# Variants of a minibinder against ribonuclease VapC

Target, bacterial ribonuclease VapC: MIIVDSGFWFGLFDRKDSNHQVCKAFLAQCREPLITTFPVLTEALHLLMRRENVRLAFDFLTLLQTLQHQGNFSTFPLTDGHLSRLTNLMVQYADLPMDLADASLVLLAEELGHGRIVSTDKRDFHTYRWKNHQPFTNLLEQIL

Starting binder: MSEEERKRRREAAELKKEVLRRAKKKGLDEDDPRVAALLILVNFSANGMVPSSVVEKIIKKNLS

Predicted complex (target, then binder):
């Protein structure tokens, strides 16, 4: 499963975004299910609704449901037991700062046991570590 | 490239043509949000993550 950030979704849906072409190129090569968190989806929807009318947000949600029905998209649920770890991450990275969406993706990497991500935030995901020491592998940077 | 993958690419190419044909009939270009969203769905059908039949139904509904 490949972790995706909000910038991937926004880059796909906004033709004017500088990452639009690289996000499409990744998608053409992608053969694995996609996974994310609800804080990331909240951020993606917020960005889409600010740039476009609400119809685009509905089209995005329809895509996610279609992918989920085919077994190609899922979300990792945040629970009460995760609050301590999320807090520690956001304190550790307070100088960036780390937001909840980014913290949730570090937590997701810890749950999956890998840091394979598609992120348009090259600097931050070069800095973040999962399990305190493990780097992310940004698959968007591997597009030819 | 497998024969199944080649078939998906042919079907996706036909779906892209259908989106653009319907959009042009309505006076819409590729920058229209409805057209852009449908072209993304076609890309997901090309990679096998969404059936082409599902994408075709959505195209007909949204660009009737």
């Amino acid at each position: 499963m490949i972790i995706v950030d909000s910038g991937f979704w926004f880059g796909l849906f906004d033709r004017k975004d500088s990452n639009h072409q690289v996000c499409k190129a990744f998608l053409a090569q992608c053969r694995e299910p996609l996974i994310t968190t609800f804080p990331v989806l909240t951020e993606a929807l917020h960005l889409l609704m600010r740039r476009e009318n609400v119809r685009l947000a509905f089209d995005f949600l329809t895509l996610l449901q279609t992918l989920q029905h085919q077994g190609n998209f899922s979300t990792f649920p945040l629970t009460d037991g995760h609050l301590s770890r999320l807090t520690n991450l956001m304190v550790q990275y307070a100088d960036l700062p780390m937001d909840l969406a980014d913290a949730s993706l570090v937590l997701l990497a810890e749950e999956l046991g890998h840091g394979r991500i598609v992120s348009t935030d090259k600097r931050d995901f070069h800095t973040y570590r999962w399990k305190n020491h493990q780097p992310f592998t940004n698959l968007l940077e591997q597009i030819l | 490239m497998s024969e199944e993958e080649r078939k998906r690419r042919r079907e996706a190419a036909e779906l892209k043509k259908e989106v653009l044909r319907r959009a042009k009939k309505k006076g819409l270009d590729e920058d229209d949000p409805r057209v852009a969203a449908l072209l993304i769905l076609v890309n997901f059908s090309a990679n096998g993550m969404v059936p082409s039949s599902v994408v075709e139904k959505i195209i007909k509904k949204n660009l009737s």

Every structure and every effect on binding described here was predicted by computation rather than measured.

## p.Ile40Gln

Each variant was compared with the reference, the best design so far, which at first was the starting binder. Its Ile40, in helix 2, rested against target Leu12 and Phe13. Computationally, the binder carrying p.Ile40Gln bound less favorably than the reference, and the change was dropped. Glutamine reached the same residues, but its polar amide was probably a poorer partner for their hydrocarbon side chains.

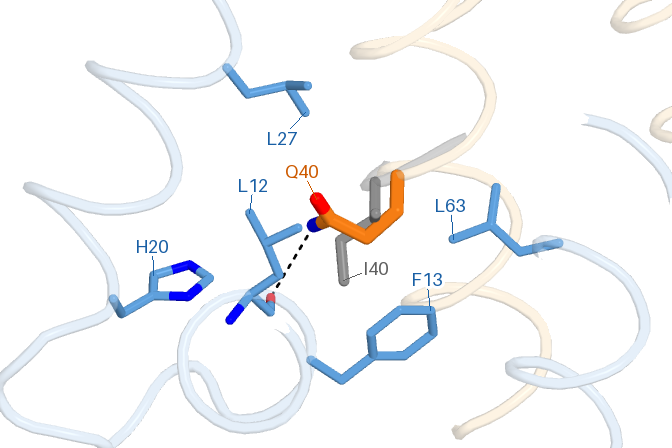
The p.Ile40Gln site, with the old side chain in gray, the new one in orange, and target residues, including Leu12 and Phe13, in blue. Dashes in these pictures mark polar contacts in a single prediction; the text goes by what most predictions agree on, which may be fewer bonds.

## p.Met49Thr

Binder Met49, in the loop after helix 2, lay against target Leu34, Leu67 and Asn72, and its backbone formed a hydrogen bond to Asn72. With p.Met49Thr, the binder fell far short of the reference in predicted binding. It could not be placed reliably on the target. Threonine is short, branched and polar, and may have been unable to span the surface that methionine covered.

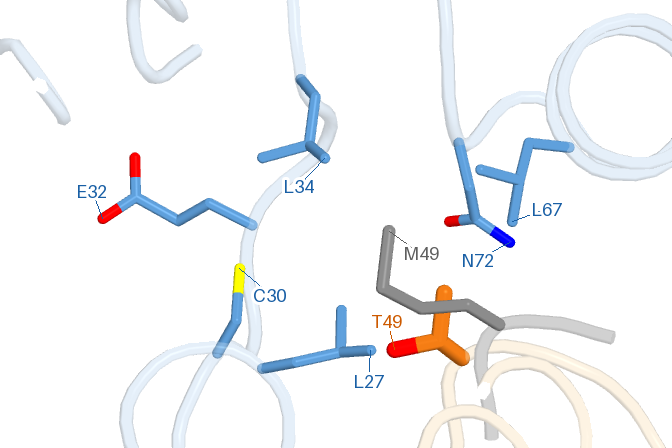
The p.Met49Thr change near target Leu34, Leu67 and Asn72.

## p.Asn47Glu

Asn47, in binder helix 2, made a hydrogen bond to the backbone of target Leu27. In the prediction, p.Asn47Glu looked like a large step backward. No dependable binding geometry emerged. An asparagine amide can donate a hydrogen bond to a backbone carbonyl, whereas a glutamate carboxylate cannot, which may have been part of the cost.

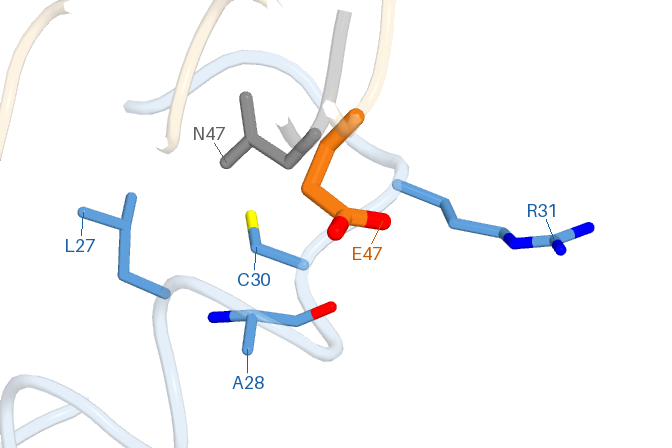
The p.Asn47Glu change beside target Leu27, Ala28, Cys30 and Arg31.

## p.Val50Ser

The binder's loop residue Val50 touched target Thr66 and Leu67. In summary, p.Val50Ser was computed to be neutral, and the reference kept valine. Serine instead formed hydrogen bonds to target Gln70 and Asn72. Contacts also shifted elsewhere: binder Ile40 reached target Leu27, while binder Glu30 lost its salt bridge to target Arg15. The gains and losses appeared to balance.

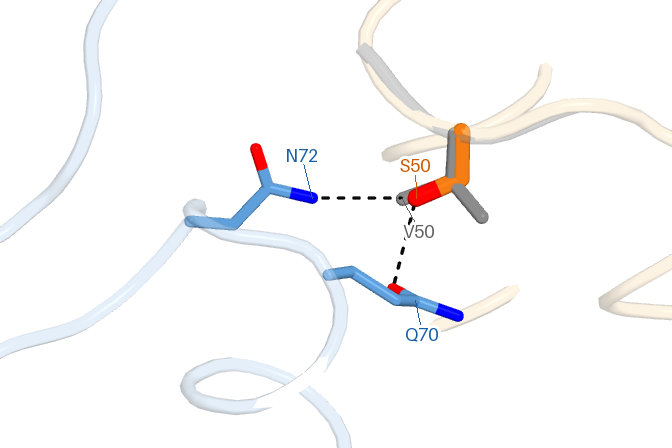
The p.Val50Ser change with target Gln70 and Asn72, the old binder overlaid on the new pose.

## p.Phe44Asn

Phe44, in binder helix 2, sat among target Leu12, Leu27, Leu63 and Leu67. The computed binding outlook for p.Phe44Asn was strongly negative. The variant's position on the target was uncertain. A leucine-lined surface suits a large nonpolar ring, and a small amide would probably have left much of it uncovered.

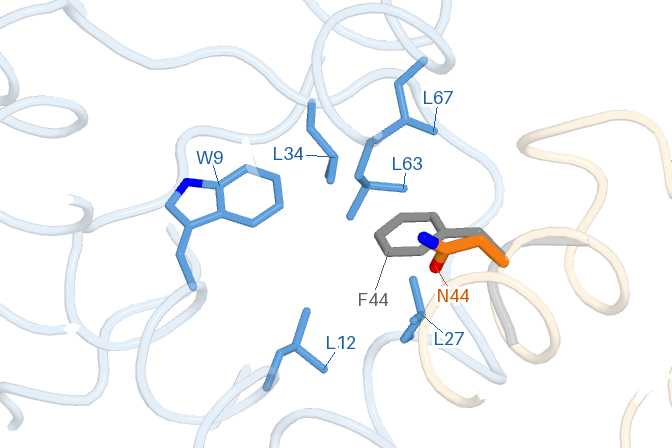
The p.Phe44Asn change among target Leu12, Leu27, Leu63 and Leu67, the variant overlaid on the earlier pose.

## p.Asn47Met

This change replaced the amide of binder Asn47, hydrogen-bonded to the target's Leu27 backbone, with a flexible nonpolar chain. In the model, the binder carrying p.Asn47Met bound far less favorably than the reference. No reliable complex was obtained. Methionine has no side-chain hydrogen-bond donor, and its hydrophobic surface apparently did not compensate.

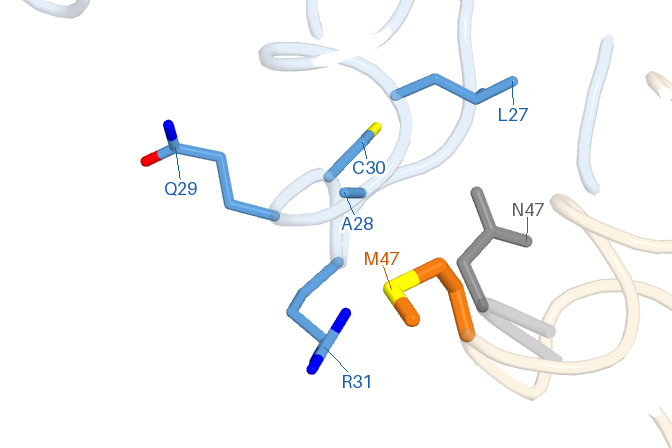
The p.Asn47Met change alongside target residues Leu27 through Arg31.

## p.Ala37Leu

Ala37, in binder helix 2, made contact with target Phe13 and Asp59. The binder bearing p.Ala37Leu outperformed the reference in predicted binding and took its place.

Leucine lay against target Asp59, Thr62 and Leu63, and binder Ile40 now reached Leu63 as well. In exchange, binder Phe44 lost contact with target Leu12, and binder Met49 and Val50 with target Leu67. The longer side chain probably filled space along the target helix that alanine's methyl group had left open, outweighing those losses.

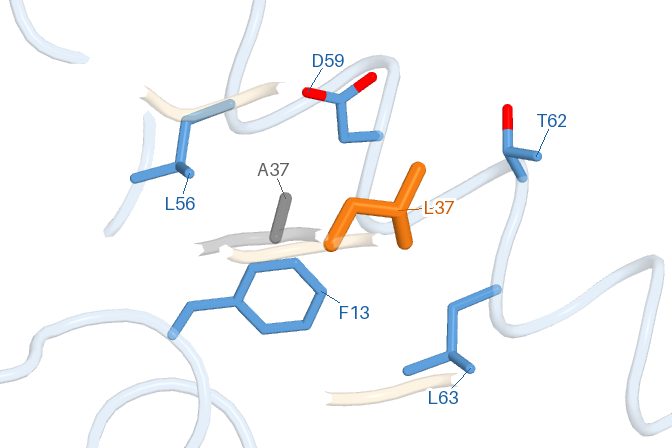
The p.Ala37Leu change with target Phe13, Asp59, Thr62 and Leu63.

## p.Met49Phe

In the reference, now carrying Leu37, binder Met49 touched target Leu34 and Asn72 and kept its backbone hydrogen bond to the latter. The p.Met49Phe variant looked much worse in the prediction.

Phenylalanine preserved those interactions and added target Cys30, Arg31, Glu32 and Leu67, while binder Leu37 lost contact with target Leu63. The rigid ring may have disturbed the seating of helix 2, although the contacts did not clearly explain so large a penalty.

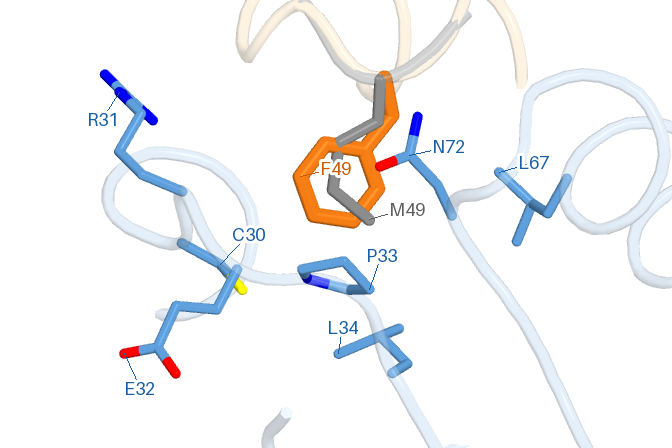
The p.Met49Phe change with target Cys30 through Leu34, Leu67 and Asn72.

## p.Met49Ile

Isoleucine, similar in size and also nonpolar, replaced binder Met49 at its contact with target Leu34 and Asn72. Overall, p.Met49Ile was a major predicted setback. The model gave no trustworthy placement for the binder. Isoleucine branches next to the backbone, so the result suggested that this site depended on methionine's slender shape as well as its hydrophobicity.

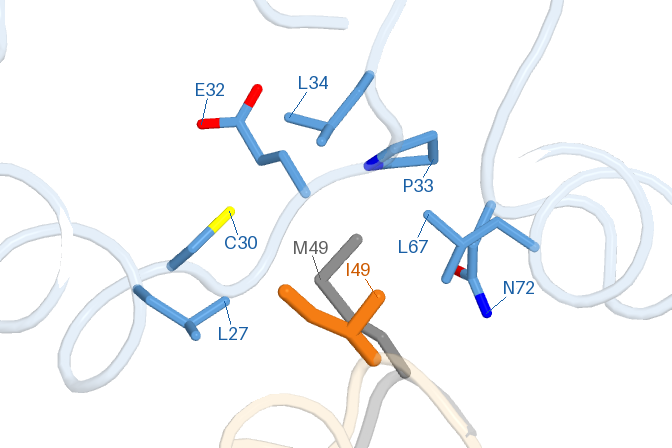
The p.Met49Ile change near target Cys30, Leu34 and Asn72.

## p.Glu5Asp

Glu5, in binder helix 1, formed a salt bridge with target Arg31. The predicted outlook for p.Glu5Asp was neutral, and the change was not kept. The shorter aspartate only grazed Arg31, while binder Phe44 regained target Leu12. Either the salt bridge contributed little, as is common for exposed ion pairs, or the recovered packing offset its loss.

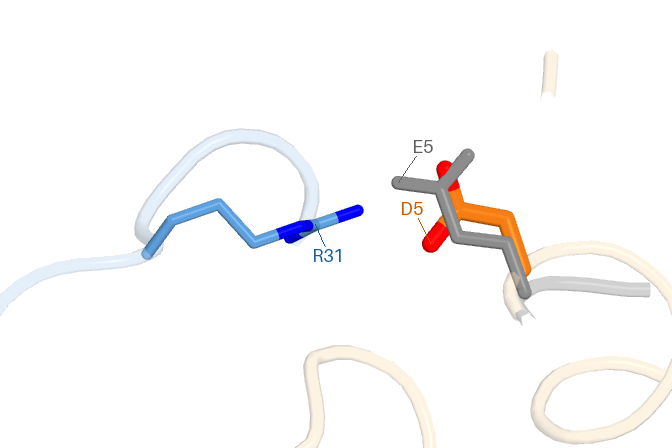
The p.Glu5Asp change opposite target Arg31.

## p.Asn47Tyr

Here an aromatic side chain replaced binder Asn47, the hydrogen-bond partner of the target's Leu27 backbone. Computationally, the binder carrying p.Asn47Tyr compared very unfavorably with the reference. Its bound arrangement remained unresolved. Tyrosine can donate a hydrogen bond, but its hydroxyl lies much farther from the main chain, so the position probably required short reach as well as polarity.

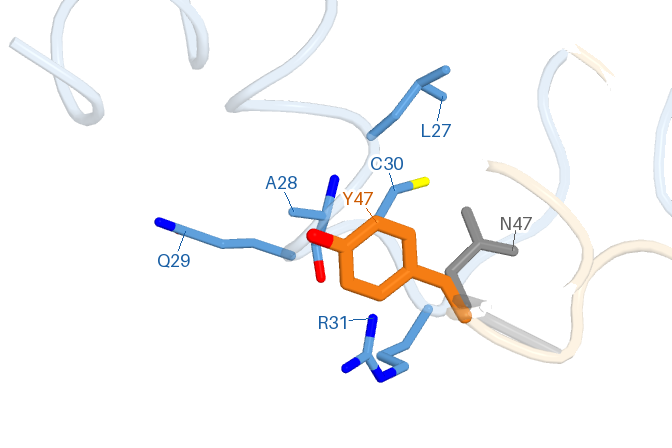
The p.Asn47Tyr change beside target Leu27 through Arg31, the variant overlaid on the earlier pose.

## p.Glu30Gln

Binder Glu30, in the loop before helix 2, lay against target Arg15 and formed a salt bridge with it. With p.Glu30Gln, the binder roughly matched the reference in predicted binding, and glutamate was retained. Glutamine formed a hydrogen bond to Arg15, and binder Phe44 picked up target Leu12. A neutral polar group of the same length seemed an adequate substitute for the charge.

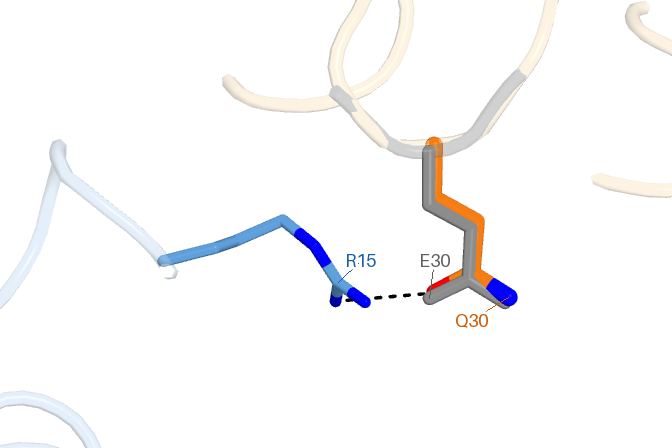
The p.Glu30Gln change next to target Arg15.

## p.Ile58Glu

Ile58, in binder helix 3, made only glancing contact with target Thr66. The p.Ile58Glu variant looked much the same as the reference in the model and was not adopted. Glutamate merely brushed target Thr62. The position probably lay too far toward the rim of the interface for even a new charge to matter.

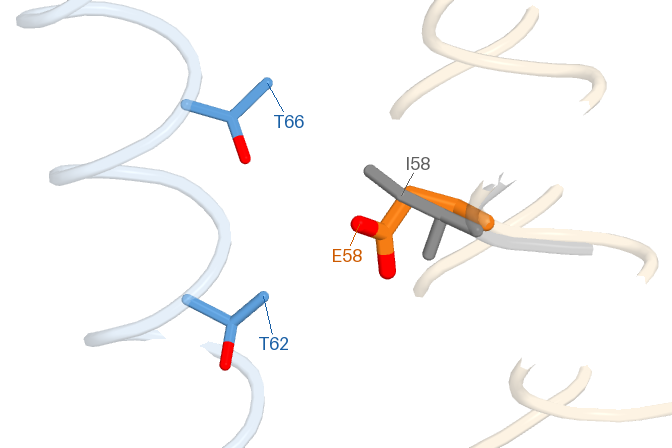
The p.Ile58Glu change with target Thr62 and Thr66.

## p.Pro33Gly

Pro33, near the start of binder helix 2, rested against target Leu56 in the reference. In sum, p.Pro33Gly was a large predicted improvement, and this variant, which also carried Leu37, became the reference.

Glycine itself scarcely reached target Phe13 and Leu56, but its neighbors gained contacts. Binder Ala36 now met target Phe13, and binder Leu37 met target Leu56 and Phe60 while giving up Leu63. Binder Arg34 also no longer lay against the like-charged target Arg55. Removing the proline ring may have let the helix settle onto the hydrophobic surface while easing that repulsion.

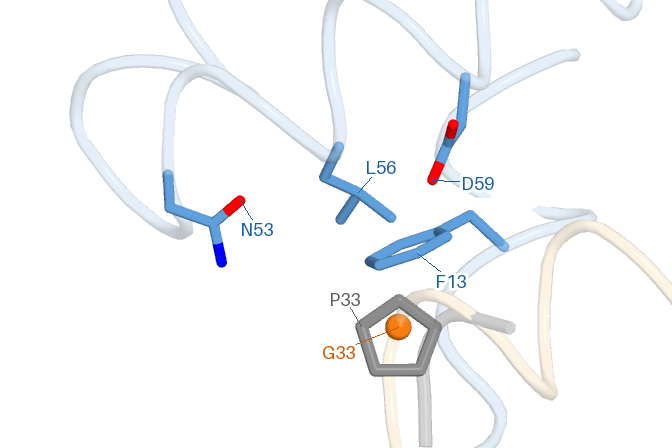
The p.Pro33Gly change with target Phe13, Asn53, Leu56 and Asp59.

## p.Ile40Val

In the new reference, binder Ile40 was nestled against target Leu12, Phe13 and Leu63. The modelled outlook for p.Ile40Val was strongly negative. Valine kept the same partners, and binder Leu37 regained target Leu63, so the contacts did not account for the result. Being a carbon smaller, valine may have filled the site less snugly.

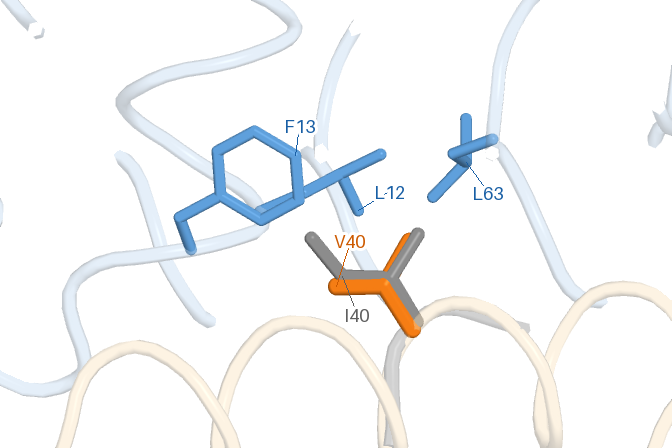
The p.Ile40Val change among target Leu12, Phe13 and Leu63.

## p.Met49Arg

Binder Met49 now lay against target Cys30 and Asn72, with its backbone still hydrogen-bonded to Asn72. By computation, the binder carrying p.Met49Arg bound much less favorably than the reference.

Arginine kept that bond, touched target Arg31, Glu32 and Asn72, and added hydrogen bonds to Asn72 and the Glu32 backbone. Farther away, binder Leu37 left target Phe13, Leu56 and Phe60 for Thr62 and Leu63. Accommodating the long, charged side chain may have shifted helix 2, at a cost that the new polar interactions could not repay.

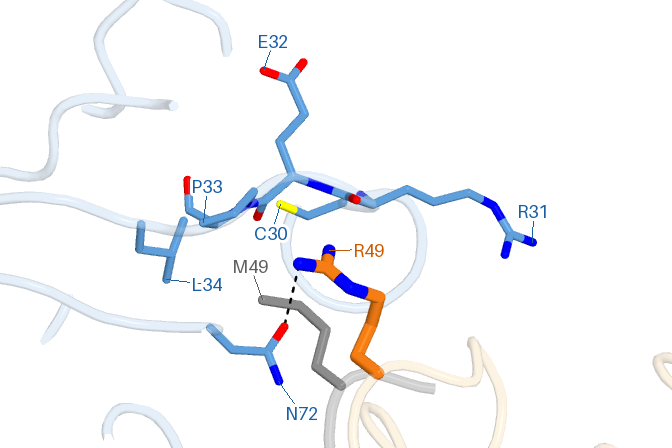
The p.Met49Arg change with target Cys30 through Leu34 and Asn72.

## p.Ala36Ile

Ala36, in binder helix 2, sat against target Phe13. The binder bearing p.Ala36Ile underperformed the reference by a wide margin in predicted binding.

Isoleucine touched target Leu12 and Lys24 instead, and the preceding binder loop changed partners. The salt bridge to target Arg15 passed from binder Asp31 to Asp29, and Asp31 formed a hydrogen bond to target His20. The branched side chain was probably too bulky for the close approach that alanine allowed.

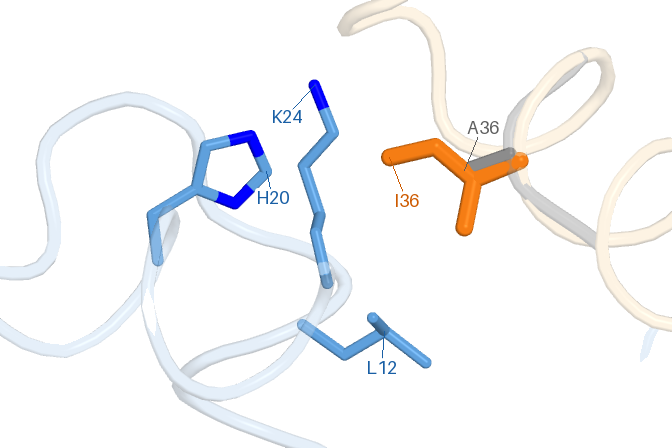
The p.Ala36Ile change with target Leu12, His20 and Lys24, the old binder overlaid on the new pose.

## p.Glu30Asn

In this reference, binder Glu30 leaned on target Arg15 without forming a salt bridge. In the prediction, p.Glu30Asn looked like a step backward. Asparagine still touched Arg15, so the contacts offered no clear explanation. The earlier tolerance of glutamine suggested that length mattered more than charge, although that comparison involved a different reference.

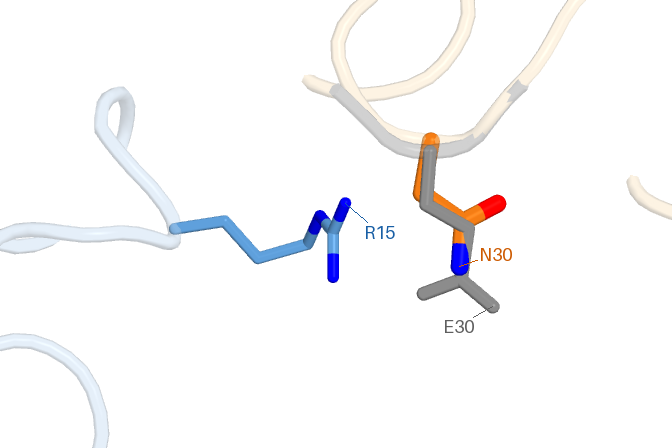
The p.Glu30Asn change beside target Arg15.

## p.Ile40Phe

This change put an aromatic ring in place of binder Ile40, which contacted target Leu12, Phe13 and Leu63. Overall, p.Ile40Phe was a predicted setback. The binder adopted a different orientation, with Phe40 against target Leu27, Cys30, Leu34 and Leu67, largely the surface that binder Phe44 had occupied. The ring probably did not fit the original site.

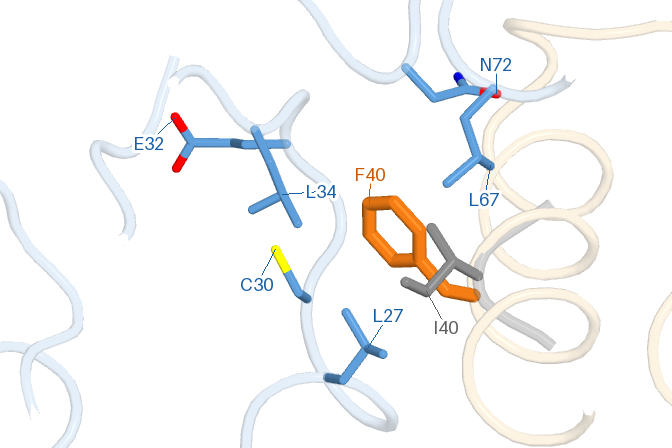
The p.Ile40Phe change with target Leu27, Cys30, Leu34 and Leu67, the old binder overlaid on the new pose.

## p.Pro33Gly + p.Ala37Leu

The best design overall carried p.Pro33Gly + p.Ala37Leu and no other change. It was predicted to bind far better than the starting binder, and its interface was modelled with confidence.

Final binder: MSEEERKRRREAAELKKEVLRRAKKKGLDEDDGRVALLLILVNFSANGMVPSSVVEKIIKKNLS

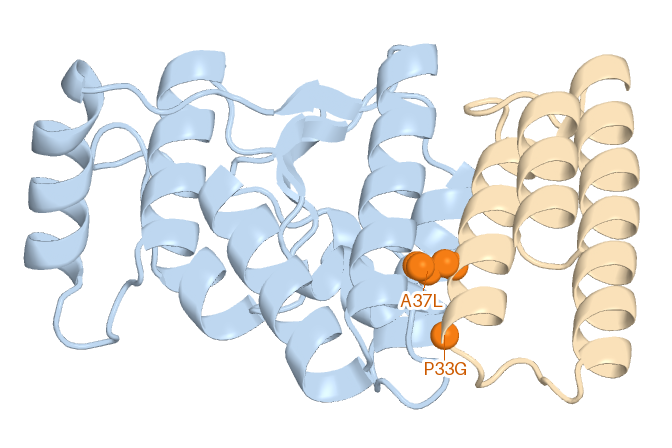
The whole final complex, with the target in pale blue, the binder in pale orange, and p.Pro33Gly + p.Ala37Leu marked by orange spheres.

## What the target asked of a binder

The predictions favored a binder whose helix 2 laid closely fitted nonpolar side chains on the target's leucine- and phenylalanine-rich surface. Binder Leu37 covered target Phe13, Leu56, Asp59 and Phe60; binder Ile40 met target Leu12, Phe13 and Leu63; and binder Phe44 met target Trp9, Leu27, Leu34 and Leu67. At the start of that helix, small residues were preferred: glycine over proline at position 33, and alanine over isoleucine at 36.

At the other end, the predictions favored the compact amide of binder Asn47, bonded to the target's Leu27 backbone, and the flexible, unbranched binder Met49 beside target Cys30 and Asn72. Every replacement tried at either position fared far worse. Binder positions 5, 50 and 58 each tolerated the change tested, and position 30 accepted glutamine, though the shorter asparagine fared worse.

The changes to avoid, by these predictions, were polar side chains at binder positions 40 and 44, a smaller or larger nonpolar residue at 40, bulk at 36, longer residues at 47, and branching, a ring or a positive charge at 49. Additional contacts alone did not ensure better predicted binding, which seemed to depend on each side chain fitting without unseating the rest of helix 2.